The target was the ribonuclease P protein component.

Target sequence: MRETLPKSEILRSKNTIDLLFKSGTALEEKPIKLLYLLFENTTGIEVGFTVPKKCFKKAHQRNLLRRRMKESFRKNKKHILPHLLSKNIQLKIFFIYTSSQTTDYKTIEHKIIVLLQRLIKVV

Starting antibody Fv, with the heavy chain (HC) and light chain (LC) each numbered sequentially: VH: QVQLQQSDAELVKPGASVKISCKASGYDFTIFGTHWAKQKPEQGLEWIGYINLAIGQIKYNEKFKGKATLTADKSSSTAYMQLNSLTSEDSAVYFCKRSLGDHWGQGTTLTVSS VL: DIQMTQSPASLSVSVGETVTITCRASENIKDKLAWYQQKQGKSPQLLVYAADNLEDGVPSRFSGSGSGTQYSLKINSLQSEDFGSYYCQHNGNFPYTFGGGTRLEIK

Predicted structure:
Amino acid sequence: MRETLPKSEILRSKNTIDLLFKSGTALEEKPIKLLYLLFENTTGIEVGFTVPKKCFKKAHQRNLLRRRMKESFRKNKKHILPHLLSKNIQLKIFFIYTSSQTTDYKTIEHKIIVLLQRLIKVV
Amino acid sequence: QVQLQQSDAELVKPGASVKISCKASGYDFTIFGTHWAKQKPEQGLEWIGYINLAIGQIKYNEKFKGKATLTADKSSSTAYMQLNSLTSEDSAVYFCKRSLGDHWGQGTTLTVSS
Amino acid sequence: DIQMTQSPASLSVSVGETVTITCRASENIKDKLAWYQQKQGKSPQLLVYAADNLEDGVPSRFSGSGSGTQYSLKINSLQSEDFGSYYCQHNGNFPYTFGGGTRLEIK
């Protein structure tokens, strides 16, 4: 399983991002919230990451946390992708940092792993 | 847990329309779509179509376009299938099914009798 | 559209025997095939998804196999509760299509 995050896995559609925030289902493992939408008859995953300005005013702090979430997902997507393929489904997801305090990489990775495990159980 | 409760059996005259309901509980109706299938005793199962309002997707088997119309109501967590211009060929058991997993309604028997 | 040819249409067997039901797809369906069991008067129940993955709670005497256009459901050591109808379904892309069914009867 590749540990890269290719362009095809990066969520870019403004309409899909808007739909995720309006209609997406939420799972939460503080300090991280996951929104998702499920599609049939295609497979794979598209992912986005955000750290709201209201949580951190300095861009370098937001970029650090965004990169930690992105790296955590890149390393751990192998745990969900075979499940999506066998079920013939696609997920479009967005990770949102929801705390005003920084969190180390190991904690972020653990929370993302748990969120991915919870996703597997519901889809 | 996950349940799909379909409306009661219908006895209708040719040329009429009927609307079969499929009420969902135990899951987020907006995440998962709903499939519909027809079963005649001698002809097995046929897939009719699929609706998922969260992603704006409605798909039909070409055989059922114009015959079946799929809708859904998010507030009541209910999917609907309307069948129009009924003939004796429409007499069957109709099932709804949640997308993914093994979650079926109990079936709705439609009898079209002249 | 993908057509599914299922055989046999019916089969009479005794408890304890081994049964194999087959489905042939009109084109390569890349293992996007499910097997369902249906008891009289009930809705279908999933046995196997993605050709060879046993659904949770299904007894291990059931197994799916095959690839490409040829798929099989095998029931080892048939039990009395296994009598009923069996259907394969292609579900890789719309429209989904079912096989014609196999009625499994006690001899």

All structures and binding outcomes here were predicted by computer, and none was measured.

## Mutant 1: HC N52M

The HC N52M mutant's predicted grip on the target was looser than that of the starting design. The original asparagine, in CDR-H2, only grazed target L38. With the longer, nonpolar methionine, the binder could not be placed reliably, so there were no new contacts to explain the loss. The starting design remained the current lead.

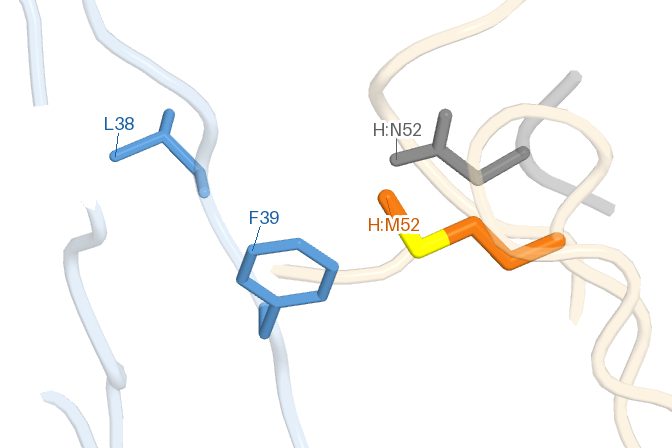
HC N52M is shown near target L38 and F39, with the old side chain in gray, the new one in orange and target residues in blue. Here and below, any dashes link polar atoms that lie close in one sampled model; some don't hold up in repeat predictions, and the text doesn't count them.

## Mutant 2: HC F32L

HC F32L seemed not to matter for predicted binding. The CDR-H1 phenylalanine had brushed target L38 and V122, whereas leucine packed against L38. However, HC L100 lost its own contact with L38, so one hydrophobic contact may simply have replaced another. The edit was not kept.

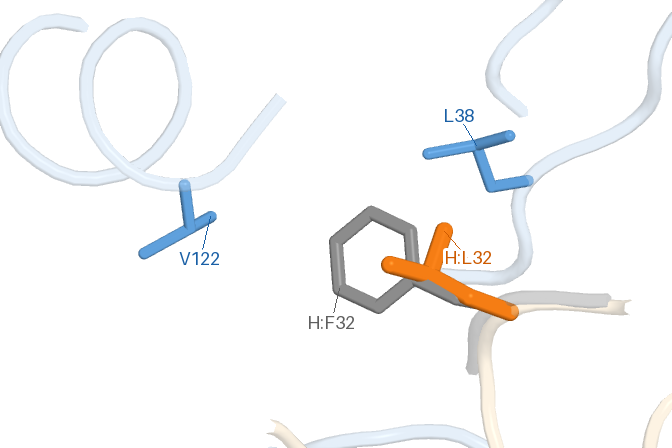
HC F32L is shown beside target L38 and V122.

## Mutant 3: HC F32W

With HC F32W, the binder was predicted to hold the target about as well as the current lead. The larger ring packed against target L38 and V123, and HC S99 gained a hydrogen bond to target E40. Meanwhile, HC L100 came off L38, and hydrogen bonds were lost from LC K32 to the target L85 backbone and from the LC N93 backbone to target N41. Gains and losses plausibly cancelled, and the lead was unchanged.

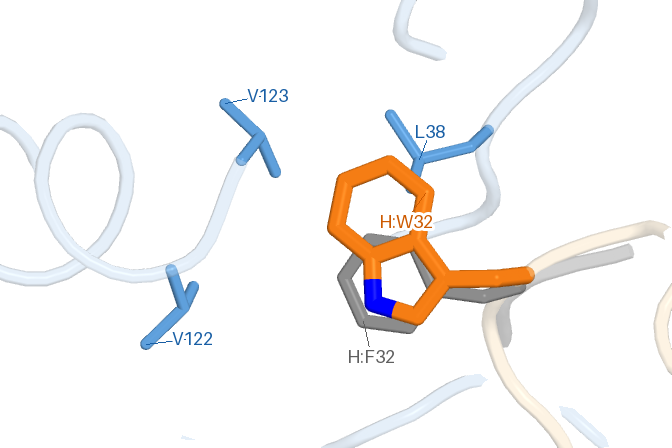
HC F32W is shown with target L38, V122 and V123.

## Mutant 4: LC Y96F

The LC Y96F mutant's modelled grip was about the same as before. This CDR-L3 tyrosine had only skimmed target E40 and N41, and without its hydroxyl the ring settled against N41. HC Y50 and S99 gained hydrogen bonds to E40, LC K32 moved its hydrogen bond from the target L85 backbone to target N88, and the LC G92 backbone lost its bond to N88. The rearrangement brought no clear benefit, so tyrosine stayed.

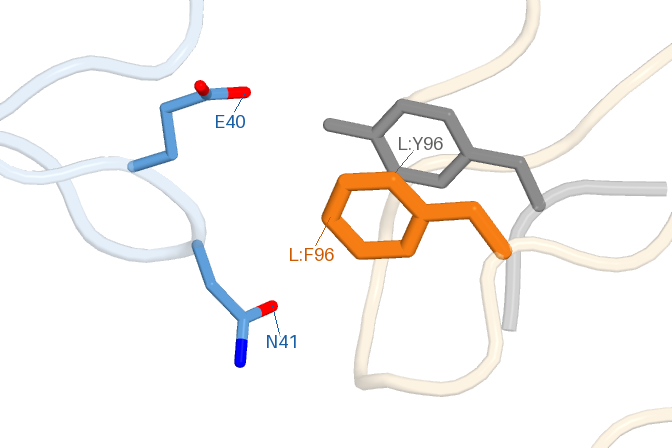
LC Y96F is shown beside target E40 and N41.

## Mutant 5: HC N52R, LC F94Y and LC Y96L

Together, HC N52R, LC F94Y and LC Y96L seemed to hurt predicted binding badly. In the current lead, LC F94 rested against target N41, while the other two residues made only glancing contacts. The mutant gave no dependable bound structure, and the loss could not be assigned to any one edit. All three were dropped.

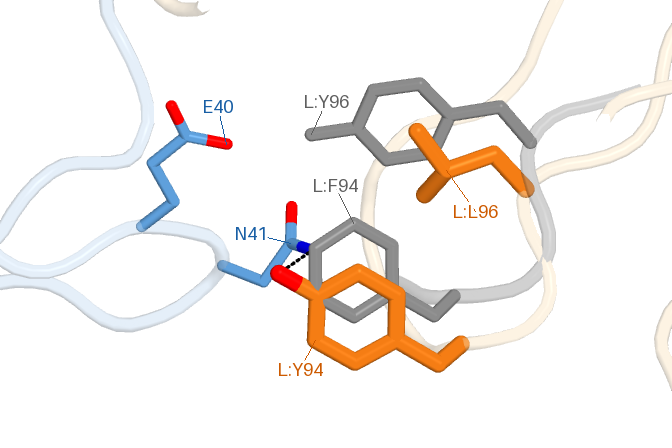
LC F94Y and LC Y96L are shown with target E40 and N41.

## Mutant 6: HC L100N and LC Y96W

The binder carrying HC L100N and LC Y96W was predicted to bind more loosely. HC L100, in CDR-H3, had nestled against target L38, I89 and V123, a hydrophobic patch that would offer little to a polar amide. That mismatch was a plausible cause, but the mutant's placement was uncertain, and the bulky tryptophan could also have contributed. Neither edit was kept.

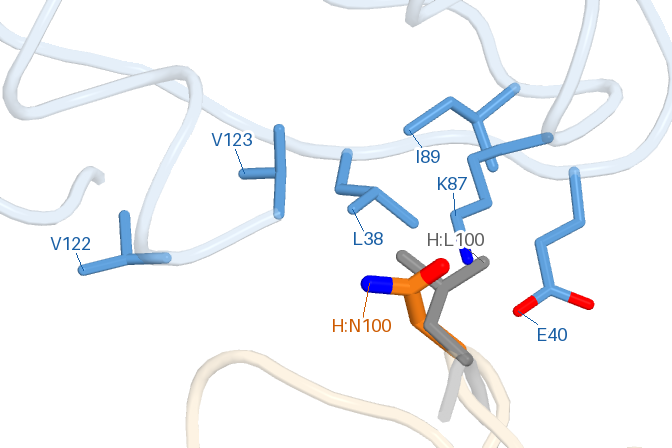
HC L100N is shown among target residues including L38, I89 and V123.

## Mutant 7: HC Y50W, LC Y49W and LC Y96R

With HC Y50W, LC Y49W and LC Y96R, the computed grip was looser than before. HC Y50 had packed against target E40, the framework residue LC Y49 had lain against target K87, and LC Y96 had made little contact. Larger rings may have fitted poorly, but no reliable complex emerged to separate the three effects. The starting design was still the current lead.

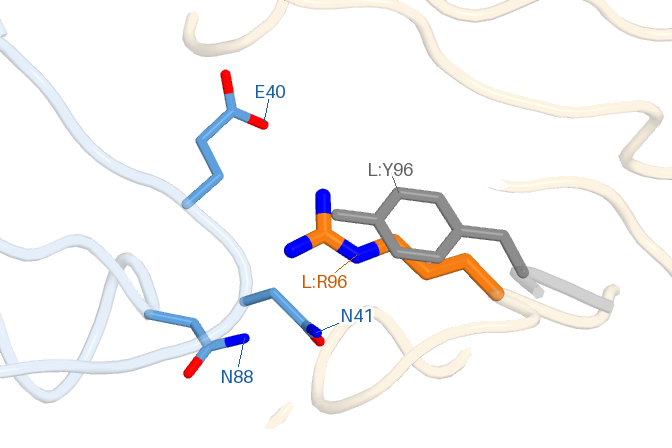
LC Y96R is shown with target E40, N41 and N88.

## Mutant 8: HC D28I and LC Y96R

Pairing HC D28I with LC Y96R seemed to help predicted binding. HC position 28, in CDR-H1, only grazed target T25 before and after. At LC position 96, arginine replaced the tyrosine's faint contacts with a salt bridge to target E40 and a hydrogen bond to target N41. Its long side chain ends in a positively charged hydrogen-bond donor, well suited to a neighboring carboxylate and amide.

Elsewhere, HC S99 gained a hydrogen bond to E40, and HC L100 traded target L38 for K87. The bonds from LC K32 to target L85 and from LC G92 to target N88 disappeared. The contacts pointed toward arginine as the source of the gain, although neither edit was tested alone. Both were carried into the new lead.

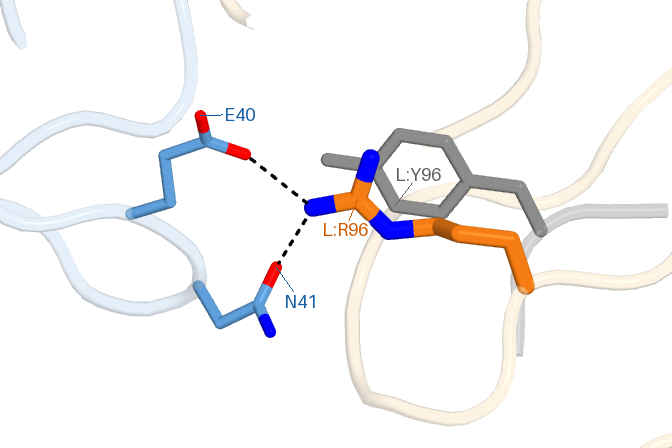
LC Y96R is shown beside target E40 and N41.

## Mutant 9: HC I31T

With HC I31T, the binder was predicted to bind far more tightly than the current lead. The CDR-H1 isoleucine had packed against target strand residues T25 and Y36. Threonine preserved both contacts and added a hydrogen bond to T25, while HC L100 returned from target K87 to L38.

Threonine branches at the same carbon as isoleucine but carries a hydroxyl, so it probably supplied a polar partner for T25 without sacrificing fit. This mutant became the current lead.

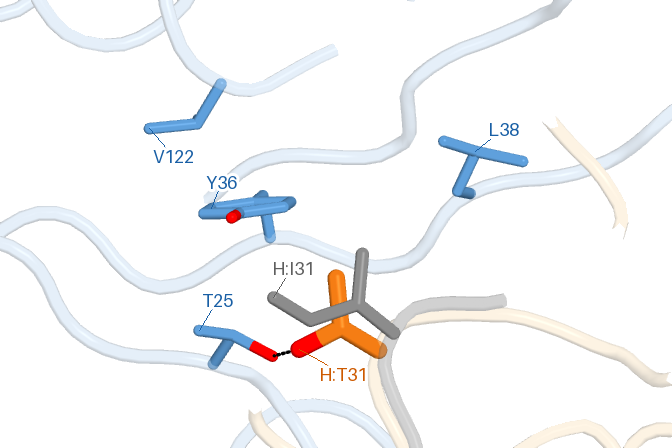
HC I31T is shown with target T25, Y36, L38 and V122.

## Mutant 10: HC T31D, LC N91Q and LC N93Y

The mutant combining HC T31D, LC N91Q and LC N93Y had a far looser predicted grip. Aspartate hydrogen-bonded to target T25 and Y36 and still packed against Y36, but no longer against T25. In CDR-L3, glutamine preserved the backbone hydrogen bond from position 91 to target N88, while position 93 went from brushing target N41 to having no consistent contact.

The cost of partly burying a charged aspartate may have outweighed its extra hydrogen bond, though the LC edits could have shared the blame. None was retained.

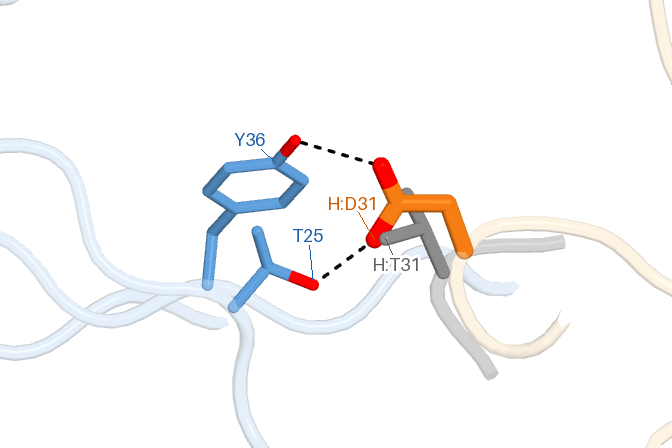
HC T31D is shown beside target T25 and Y36.

## Mutant 11: LC N91D, G92N and F94W

The CDR-L3 edits LC N91D, G92N and F94W together appeared to help computed binding. Aspartate kept the backbone hydrogen bond to target N88 and added a side-chain hydrogen bond and packing there, as suits a carboxylate facing an amide donor. Tryptophan's broader ring covered target E40 as well as N41, whereas phenylalanine had packed only against N41. Position 92 stayed peripheral, with glycine grazing N41 and N88 and asparagine only N41.

Positions 91 and 94 therefore looked like the contributors, but their effects were not isolated. All three edits joined the current lead.

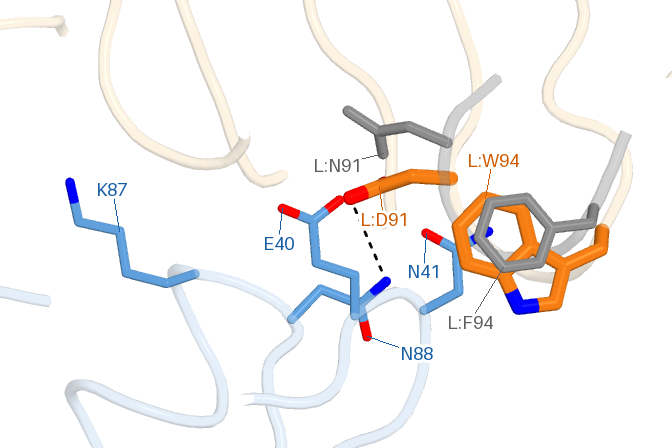
LC N91D and LC F94W are shown with target E40, N41, K87 and N88.

## Mutant 12: LC R96H

With LC R96H, the binder was expected to bind much like the current lead. Histidine gave up the salt bridge to target E40, but kept the hydrogen bond to target N41 and packed against it. The LC N93 backbone lost its bond to N41.

The salt bridge thus seemed dispensable in this background, perhaps because new packing compensated or because other residues already engaged E40. Arginine stayed in the lead.

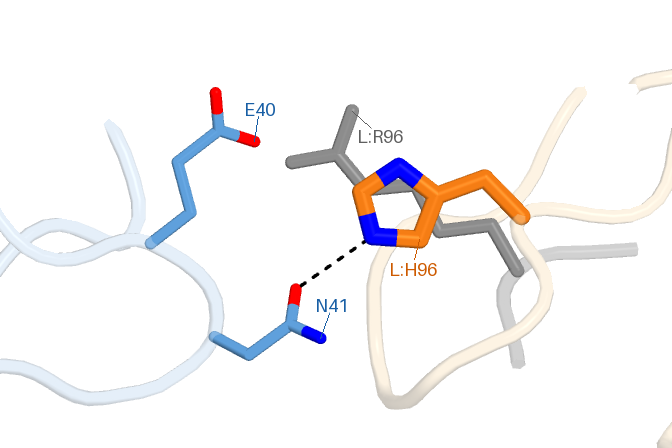
LC R96H is shown beside target E40 and N41.

## Mutant 13: HC F32R and LC D91E

HC F32R with LC D91E left the modelled grip far looser than before. Arginine exchanged phenylalanine's packing against target L38 for a hydrogen bond to the target V122 backbone. Glutamate, one methylene longer than aspartate, retained only the backbone bond to target N88.

HC Y50 gained a hydrogen bond to target E40, but HC T31 lost its bond to target T25, and HC S99 and L100 stopped packing against target E40 and V123, respectively. A charge beside the hydrophobic patch, an overlong acid at N88, or both could have explained the loss. Both edits were discarded.

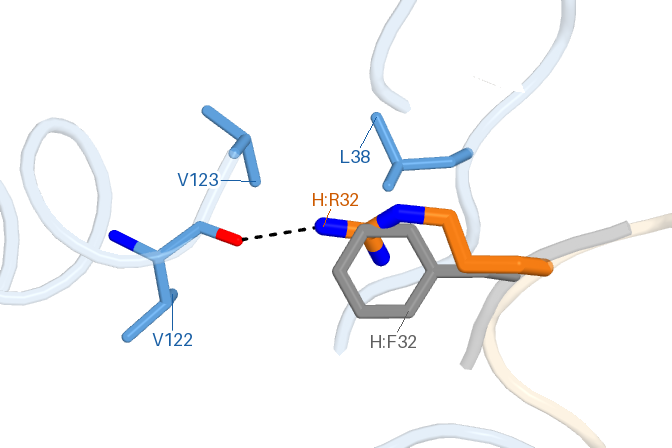
HC F32R is shown with target L38, V122 and V123.

## Mutant 14: LC N53L

LC N53L seemed to make little difference to predicted binding. Both asparagine and leucine at this CDR-L2 position only skimmed target S86, probably too lightly for their polarity to matter. The current lead stood.

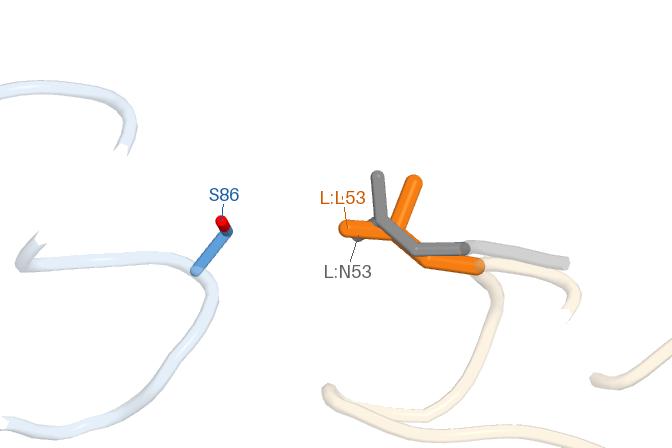
LC N53L is shown beside target S86.

## The final design

Mutant 11 was the best design overall, carrying HC D28I and I31T together with LC N91D, G92N, F94W and Y96R. It was predicted to bind far better than the starting design, and its interface was modelled with confidence.

Final sequence: VH: QVQLQQSDAELVKPGASVKISCKASGYIFTTFGTHWAKQKPEQGLEWIGYINLAIGQIKYNEKFKGKATLTADKSSSTAYMQLNSLTSEDSAVYFCKRSLGDHWGQGTTLTVSS VL: DIQMTQSPASLSVSVGETVTITCRASENIKDKLAWYQQKQGKSPQLLVYAADNLEDGVPSRFSGSGSGTQYSLKINSLQSEDFGSYYCQHDNNWPRTFGGGTRLEIK

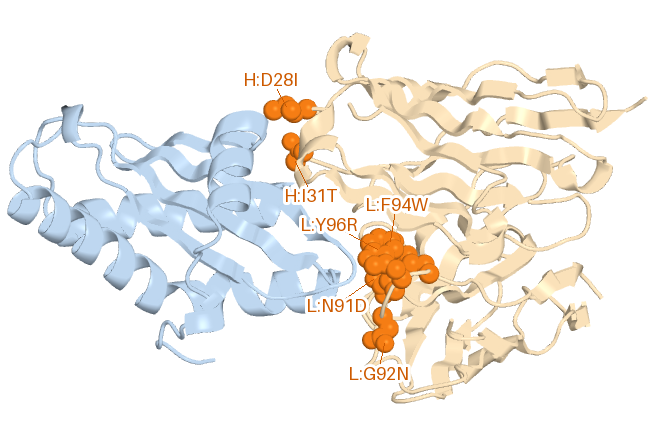
The whole final complex is shown with the target in pale blue, the binder in pale orange and the side chains that differ from the start as orange spheres.

## What the predictions favored

On the heavy chain, the predictions favored a small, neutral hydroxyl side chain at position 31, where threonine packed against target T25 and Y36 and hydrogen-bonded to T25. Nonpolar residues covered the target's hydrophobic surface: HC L100 met L38, I89 and V123, HC F32 met L38, and HC I55 met L37 and F39. Leucine and tryptophan were also tolerated at HC 32 in the starting design.

Around target E40 and N41, the favored design combined hydrogen bonds from HC H35, HC S99, LC R96 and the LC N93 backbone with aromatic packing from HC Y50 and LC W94. Histidine served about as well as arginine at LC 96. The short acid LC D91 joined LC K32 in holding target N88, while LC Y49 and A50 rested along target S86 and K87.

The predictions disfavored methionine at HC 52. On the less direct evidence of combined edits, they also cautioned against charge at HC 31, 32 or 52, a polar residue at HC 100, longer side chains at LC 91, and tryptophan at HC 50 or LC 49.